# Substitutions in a minibinder against SlyA

The starting design was a 73-residue helical minibinder directed at SlyA, a transcriptional regulator from Gammaproteobacteria.

Target sequence: MYLKGTLNLTSHAEKRTHQSQTTSENRENTGKRIAAVARQWRTALDGRLKPTGLSQAKWLVLLDIKRQGEGRLQKELAKNLGVEGPTLVRTLDALEAIELVQRRSGITDRRAKTVHLTERAHALVGEVEQSAAHLREEILDGITSNDMEVFLTVLDRMSSNIKNLNQSSAD

Starting design: SPSVSREALLDALREGGRRAYEEIRSTGFRLLGAAVALAERADPGDEEARATVRRLRDEAFHLFDVLVEYRNE

In silico complex, binder last:
Amino acid sequence: MYLKGTLNLTSHAEKRTHQSQTTSENRENTGKRIAAVARQWRTALDGRLKPTGLSQAKWLVLLDIKRQGEGRLQKELAKNLGVEGPTLVRTLDALEAIELVQRRSGITDRRAKTVHLTERAHALVGEVEQSAAHLREEILDGITSNDMEVFLTVLDRMSSNIKNLNQSSAD
Amino acid sequence: SPSVSREALLDALREGGRRAYEEIRSTGFRLLGAAVALAERADPGDEEARATVRRLRDEAFHLFDVLVEYRNE
Repeated sequence: MYLKGTLNLTSHAEKRTHQSQTTSENRENTGKRIAAVARQWRTALDGRLKPTGLSQAKWLVLLDIKRQGEGRLQKELAKNLGVEGPTLVRTLDALEAIELVQRRSGITDRRAKTVHLTERAHALVGEVEQSAAHLREEILDGITSNDMEVFLTVLDRMSSNIKNLNQSSAD
Repeated sequence: SPSVSREALLDALREGGRRAYEEIRSTGFRLLGAAVALAERADPGDEEARATVRRLRDEAFHLFDVLVEYRNE
């Protein structure tokens, strides 16, 4: 998932009047642009992982477990990936059958299954993660450290604002 | 059944470097993909299919373990 945004809009003398209109259009299009880049990135990743013969669903599960940590609840994994529970169950069944993941039932709630990478899976998941990291370097090519810092700061602010909306609703 | 030994794979990596690495990695992924595909379509009671799944999986694991060992050299 990546951005494009390297222009310094403050350097143009005519921008102030035009900038008010452009700022309104940019704000209206922000969500669409983020979604488009995220989709493009996911499609590129799928293309890089296609030669493995494993489906995108399987690679996304493995990468999420590696990134977020083992032992998380199965329903949290479904939520993070944006997939329906039954779909995730089928993916986990296939991965467990080849001993890449193991599910464990909770002691207090047997329906609360946690998902773990097996010991043998770590080498394979490392190779998958390296492919994802290499793609990330290619997608980020040509973006300066300063622009990346600004971009990440903006993303963090948007994430915080969204969290605040959810917390206010819970009140 | 016979597979390429750990030492033969490490020797190939030392001689062939990046190209050998990518070939072994690609083979490991193809074996794993085949194992997963068979596991998805095979009936739970089909012991022959399940044995094949385990064999493909184990061979893929073997290749990936050697790649990790090589990187740690």

The binder met a largely helical surface with its second and third helices. Its F29, L32, V36, F61 and F64 covered a nonpolar patch that included target L54, I98, L100 and L124. Binder Y21, R25 and R71 converged on target E127, while binder E40, R57 and D65 formed salt bridges with target K58, E99 and R120, respectively.

All structures and outcomes here were computed, not measured by experiment. Substitutions always refer to the binder.

## V53I/V68I

With V53I/V68I, recognition of the target was predicted to continue essentially unaltered. Both substitutions lay in helix 3. I53 only grazed target A97 and I98, while I68 rested against target A123 as valine had, so the extra methyl groups apparently found little to fill. Binder R25 lost its hydrogen bond to the backbone of target E127. The starting design remained the current lead.

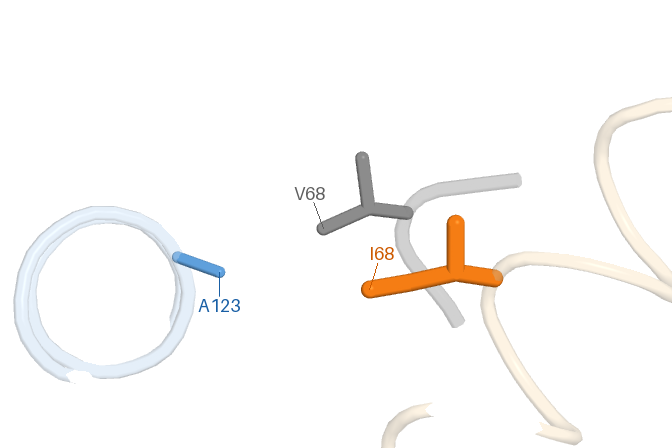
V68I beside target A123, with the old side chain in gray, the new one in orange and target residues in blue. Dashes in these pictures mark polar contacts in a single prediction; the description keeps to bonds found in a majority of the models.

## G33H

Candidate G33H behaved in the model as a binder equivalent to the current lead. Glycine in helix 2 had skimmed target T52, G53 and L54. Histidine settled against target G53, but neighboring binder L32 lost contact with target L54, perhaps offsetting the gain. It was not retained.

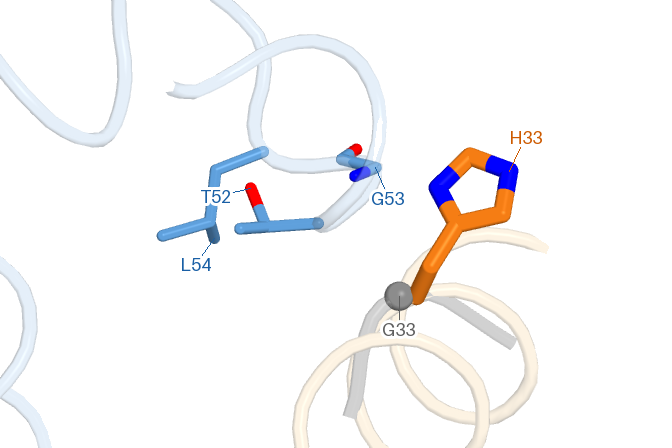
G33H with target T52, G53 and L54.

## R25N

R25N, compared with the current lead, was predicted to roughly preserve affinity. Arginine in helix 2 had made a salt bridge with target E127 and hydrogen bonds to its backbone and to target S131. The shorter, neutral asparagine could not be placed reliably, leaving the result unexplained. R25 stayed.

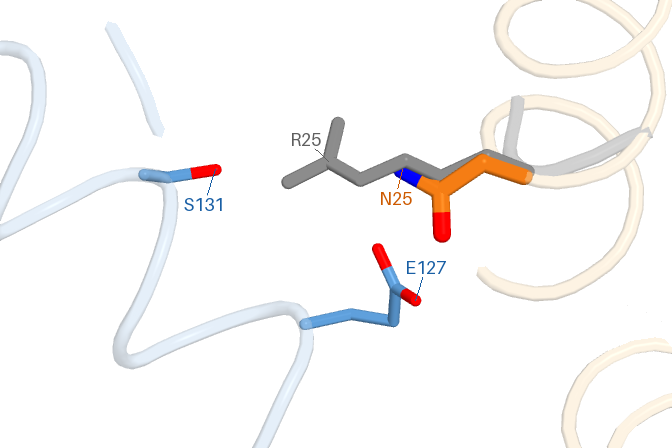
R25N laid onto the earlier design's pose, with target E127 and S131.

## L32M/D65G

With L32M/D65G, the binder was expected to bind much more avidly, and this candidate became the current lead. In helix 2, leucine had contacted target L54, I98 and L124, whereas methionine kept only L124. In helix 3, glycine gave up the salt bridge to target R120 and just brushed target A123. These sparser contacts did not explain the gain, and this candidate alone could not apportion it.

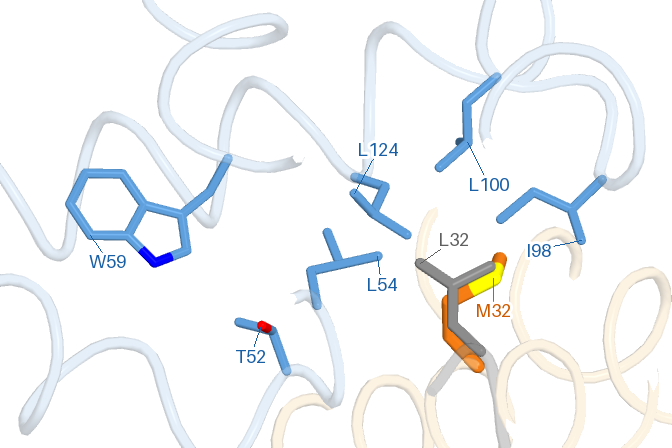
L32M among target T52, L54, W59, I98, L100 and L124.

## M32L

When M32L was made, predicted recognition deteriorated sharply. This reversion left G65 in place, showing that methionine mattered in this background. Both side chains contacted target L124. The flexible, unbranched methionine may have fitted the nonpolar patch more comfortably, though the contacts did not establish that. M32 was kept.

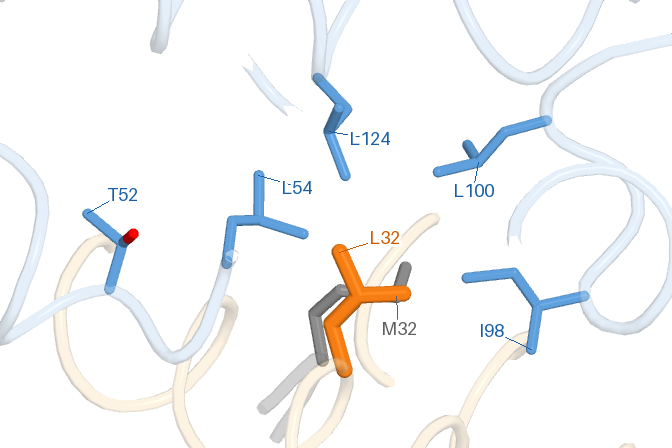
M32L with target T52, L54, I98, L100 and L124.

## V53I

Candidate V53I was modelled as a binder about equal to the current lead. Neither valine nor isoleucine at this helix 3 position now touched the target consistently, which probably explained the indifference. V53 stayed.

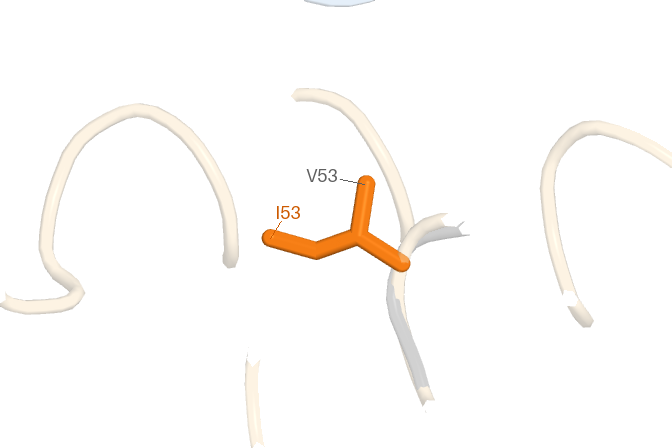
V53I, with no target residue close enough to be drawn.

## F61N

F61N was predicted to reduce affinity greatly relative to the current lead. The helix 3 phenylalanine had lain against target L100 and R120, but asparagine scarcely reached R120. Binder R25 also lost its hydrogen bond to the backbone of target E127. A small polar amide was probably a poor replacement for a ring covering leucine and the aliphatic stem of arginine. F61 was kept.

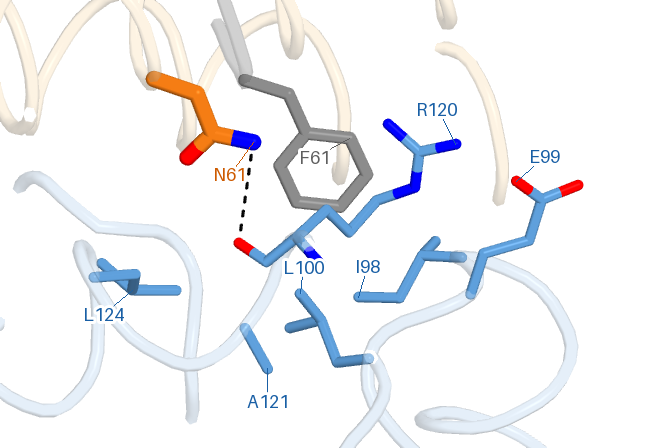
F61N near target I98, L100, R120 and L124.

## F61N/L67I

With F61N/L67I, the binder was expected to bind far less avidly. The phenylalanine ring was again removed, while L67, also in helix 3, had made only glancing contact with target E127. Neither new residue had a dependable modelled position. Because F61N alone was already damaging, little could be inferred about L67I. Neither was adopted.

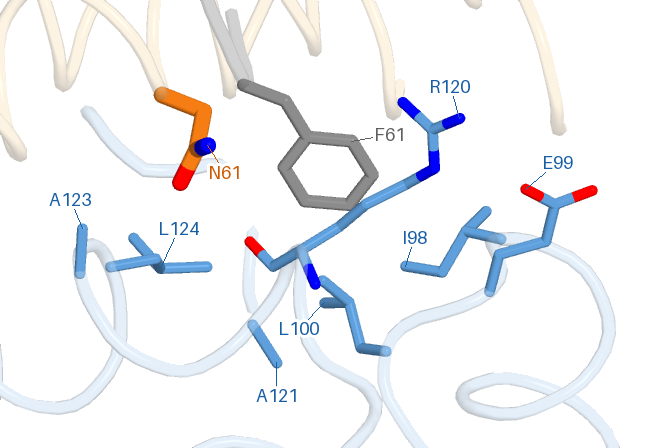
F61N from the F61N/L67I candidate, near target L100, R120, A123 and L124.

## R57L

Once R57L was made, predicted recognition improved, and the candidate became the current lead. Arginine in helix 3 had formed a salt bridge with target E99 but also sat near the like charge of target R120. Leucine preserved the packing against target I98 and E99 without that repulsion, which plausibly outweighed the lost bridge.

Helix 2 contacts changed too. Binder R18 gained packing against target H134, and binder F29 against target P51. Binder R25 lost its salt bridge and hydrogen bonds, now simply lying against target E127 and S131.

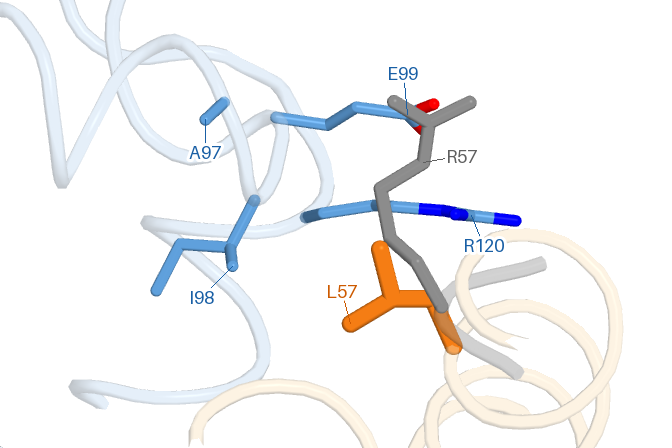
R57L with target A97, I98, E99 and R120.

## E40Q

Candidate E40Q behaved computationally much like the current lead. The helix 2 glutamate's salt bridge with target K58 gave way to a faint contact from neutral glutamine, suggesting that this charge pair contributed little. E40 remained.

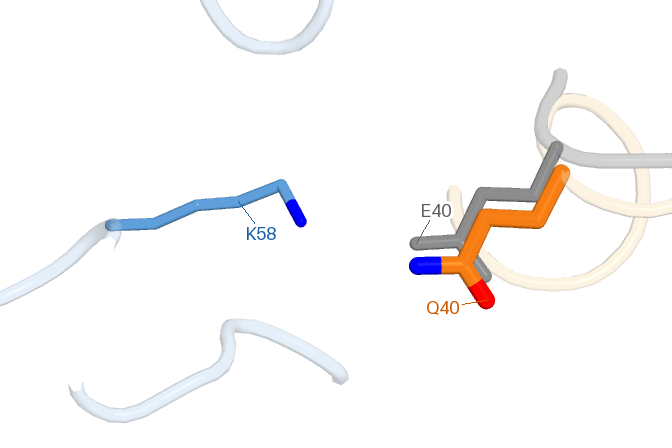
E40Q beside target K58.

## E22R/R71D

E22R/R71D, set against the current lead, was predicted to reduce affinity severely. In helix 2, position 22 lost its hydrogen bond to target H134, and binder R18 lost its packing there. In helix 3, R71 had paired with target E127. Aspartate hydrogen-bonded to target Q130 but placed a negative charge beside E127.

Binder F29 and M32 gained contacts with target L49 and T52, respectively, without rescuing the candidate. Repulsion was a plausible cause, but the substitutions could not be separated, and both were dropped.

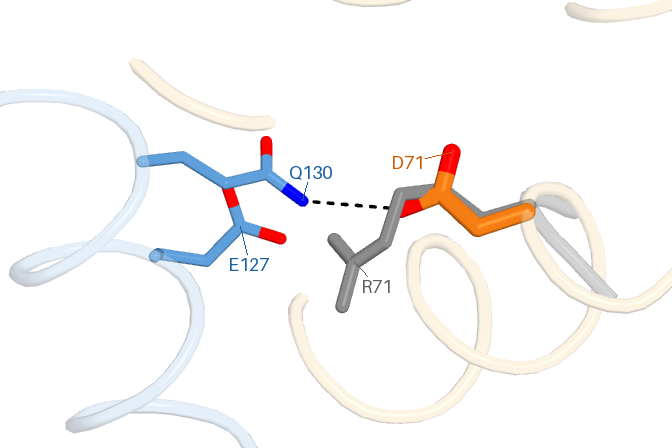
R71D with target E127 and Q130.

## R71S

With R71S, modelled binding was much weaker. Serine made no lasting target contact, forfeiting the salt bridge with target E127 and the packing against target Q130. Binder R18 and R25 also lost packing against target H134 and S131, and new contacts with target T52 and A123 did not compensate. Since a neutral residue also fared badly, arginine's reach and positive charge appeared valuable in themselves. R71 was kept.

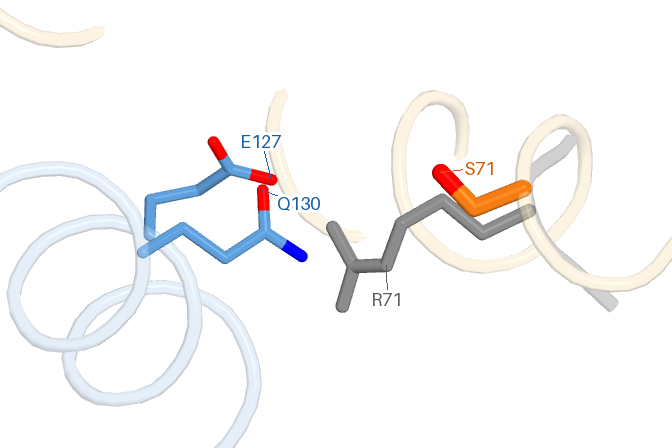
R71S with target E127 and Q130.

## R18E/L57F

When R18E/L57F was introduced, predicted recognition deteriorated markedly. R18 in helix 2 had stacked against and hydrogen-bonded to target H134, which glutamate hardly reached. The bulkier F57 kept contact with target I98 but not E99. Binder F64 gained target A123, while binder V36 lost target I98 and binder E40 lost its bridge to target K58. Either substitution could have been responsible, and neither was retained.

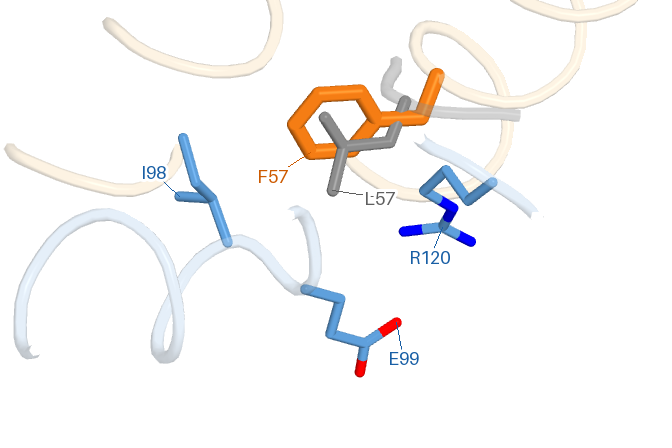
L57F with target I98, E99 and R120.

## R54N

Candidate R54N was modelled as a severely compromised binder. Although near the like charge of target R120, this helix 3 arginine had formed a salt bridge with target E99, whereas asparagine made no stable contact. With position 57 now leucine, R54 may have been needed as the partner for E99.

Binder R18, E40 and F61 also lost contacts with target H134, K58 and L124, respectively, despite gains elsewhere at target T52 and A123. R54 stayed.

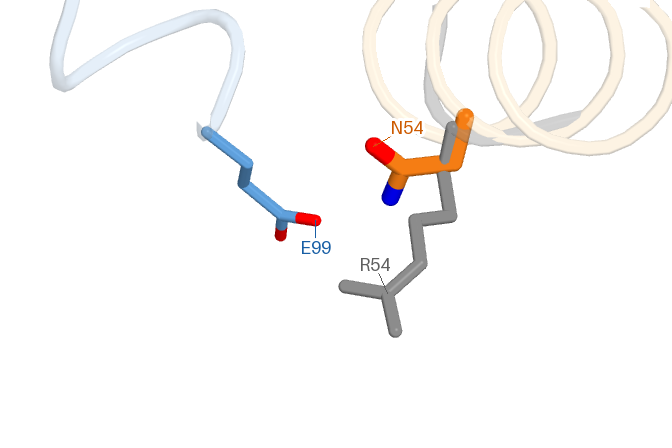
R54N beside target E99.

## R25Q

R25Q was predicted to enhance affinity over the current lead, and it was carried forward. Arginine had by then only rested against target E127 and S131. Glutamine hydrogen-bonded to both the backbone and side chain of E127. Its extra methylene may have provided reach that asparagine lacked, although R25N had been tried in an earlier background.

Binder R18 also gained a salt bridge with target E137, and binder Y21 shifted its packing from target E127 to H134.

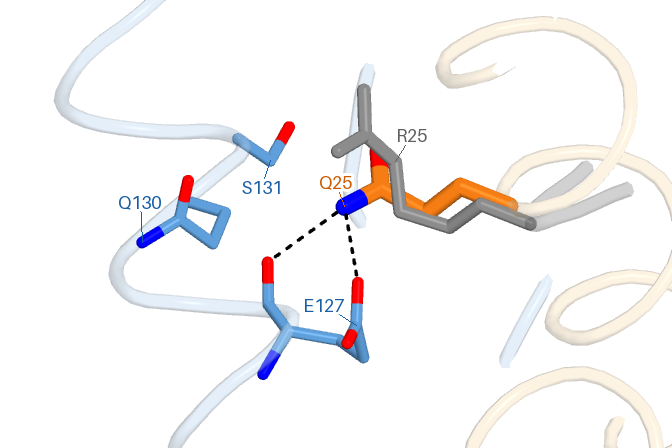
R25Q with target E127, Q130 and S131.

## F64S

With F64S, the binder was expected to bind far less avidly. The helix 3 ring had lain against target E127, but serine held no consistent contact and the binder's pose shifted. Binder R18 and Y21 lost their packing against target H134, and R18 lost its bridge to target E137. The ring therefore seemed to help seat the whole binder. F64 was kept.

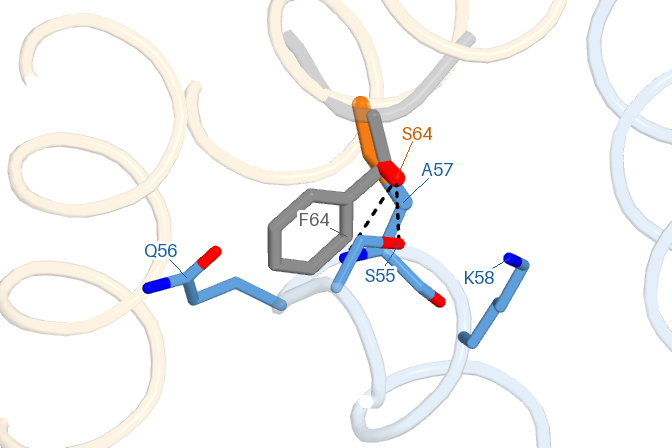
F64S with the old binder laid onto the new pose, showing target S55, Q56, A57 and K58.

## The final design and what SlyA wants

The best design carried R25Q/L32M/R57L/D65G. It was predicted to bind far better than the start, with a confidently modelled interface.

Final design: SPSVSREALLDALREGGRRAYEEIQSTGFRLMGAAVALAERADPGDEEARATVRRLLDEAFHLFGVLVEYRNE

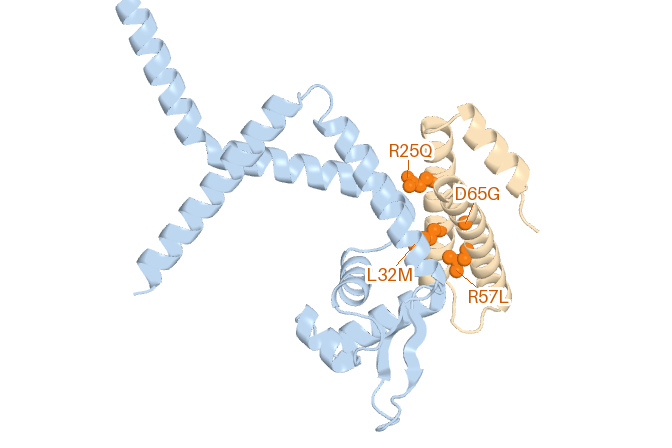
The final complex, with the target in pale blue, the binder in pale orange and side chains that differ from the start as orange spheres.

The predictions favored a nonpolar center on the binder: methionine at 32 against target L54 and L124, phenylalanine at 61 against target R120, A123 and L124, and phenylalanine at 64 against target E127. Leucine was preferred to arginine at 57, beside target I98. Binder F29 also made broad contact but was never varied.

Around that center, they favored well-placed polar partners: glutamine at 25 and arginine at 71 for target E127, and arginine at 54 near target E99. Binder R18 and E22 engaged target H134, though neither was substituted alone, and the contribution of G65 was likewise unresolved. Binder positions 33, 40, 53 and 68 tolerated the substitutions tried.

The predictions argued against small polar residues at 61 or 64, leucine at 32, and short neutral or acidic replacements for R71. Salt bridges needed judging individually: giving one up was favorable at 57 and immaterial at 40, but costly at 54 and 71.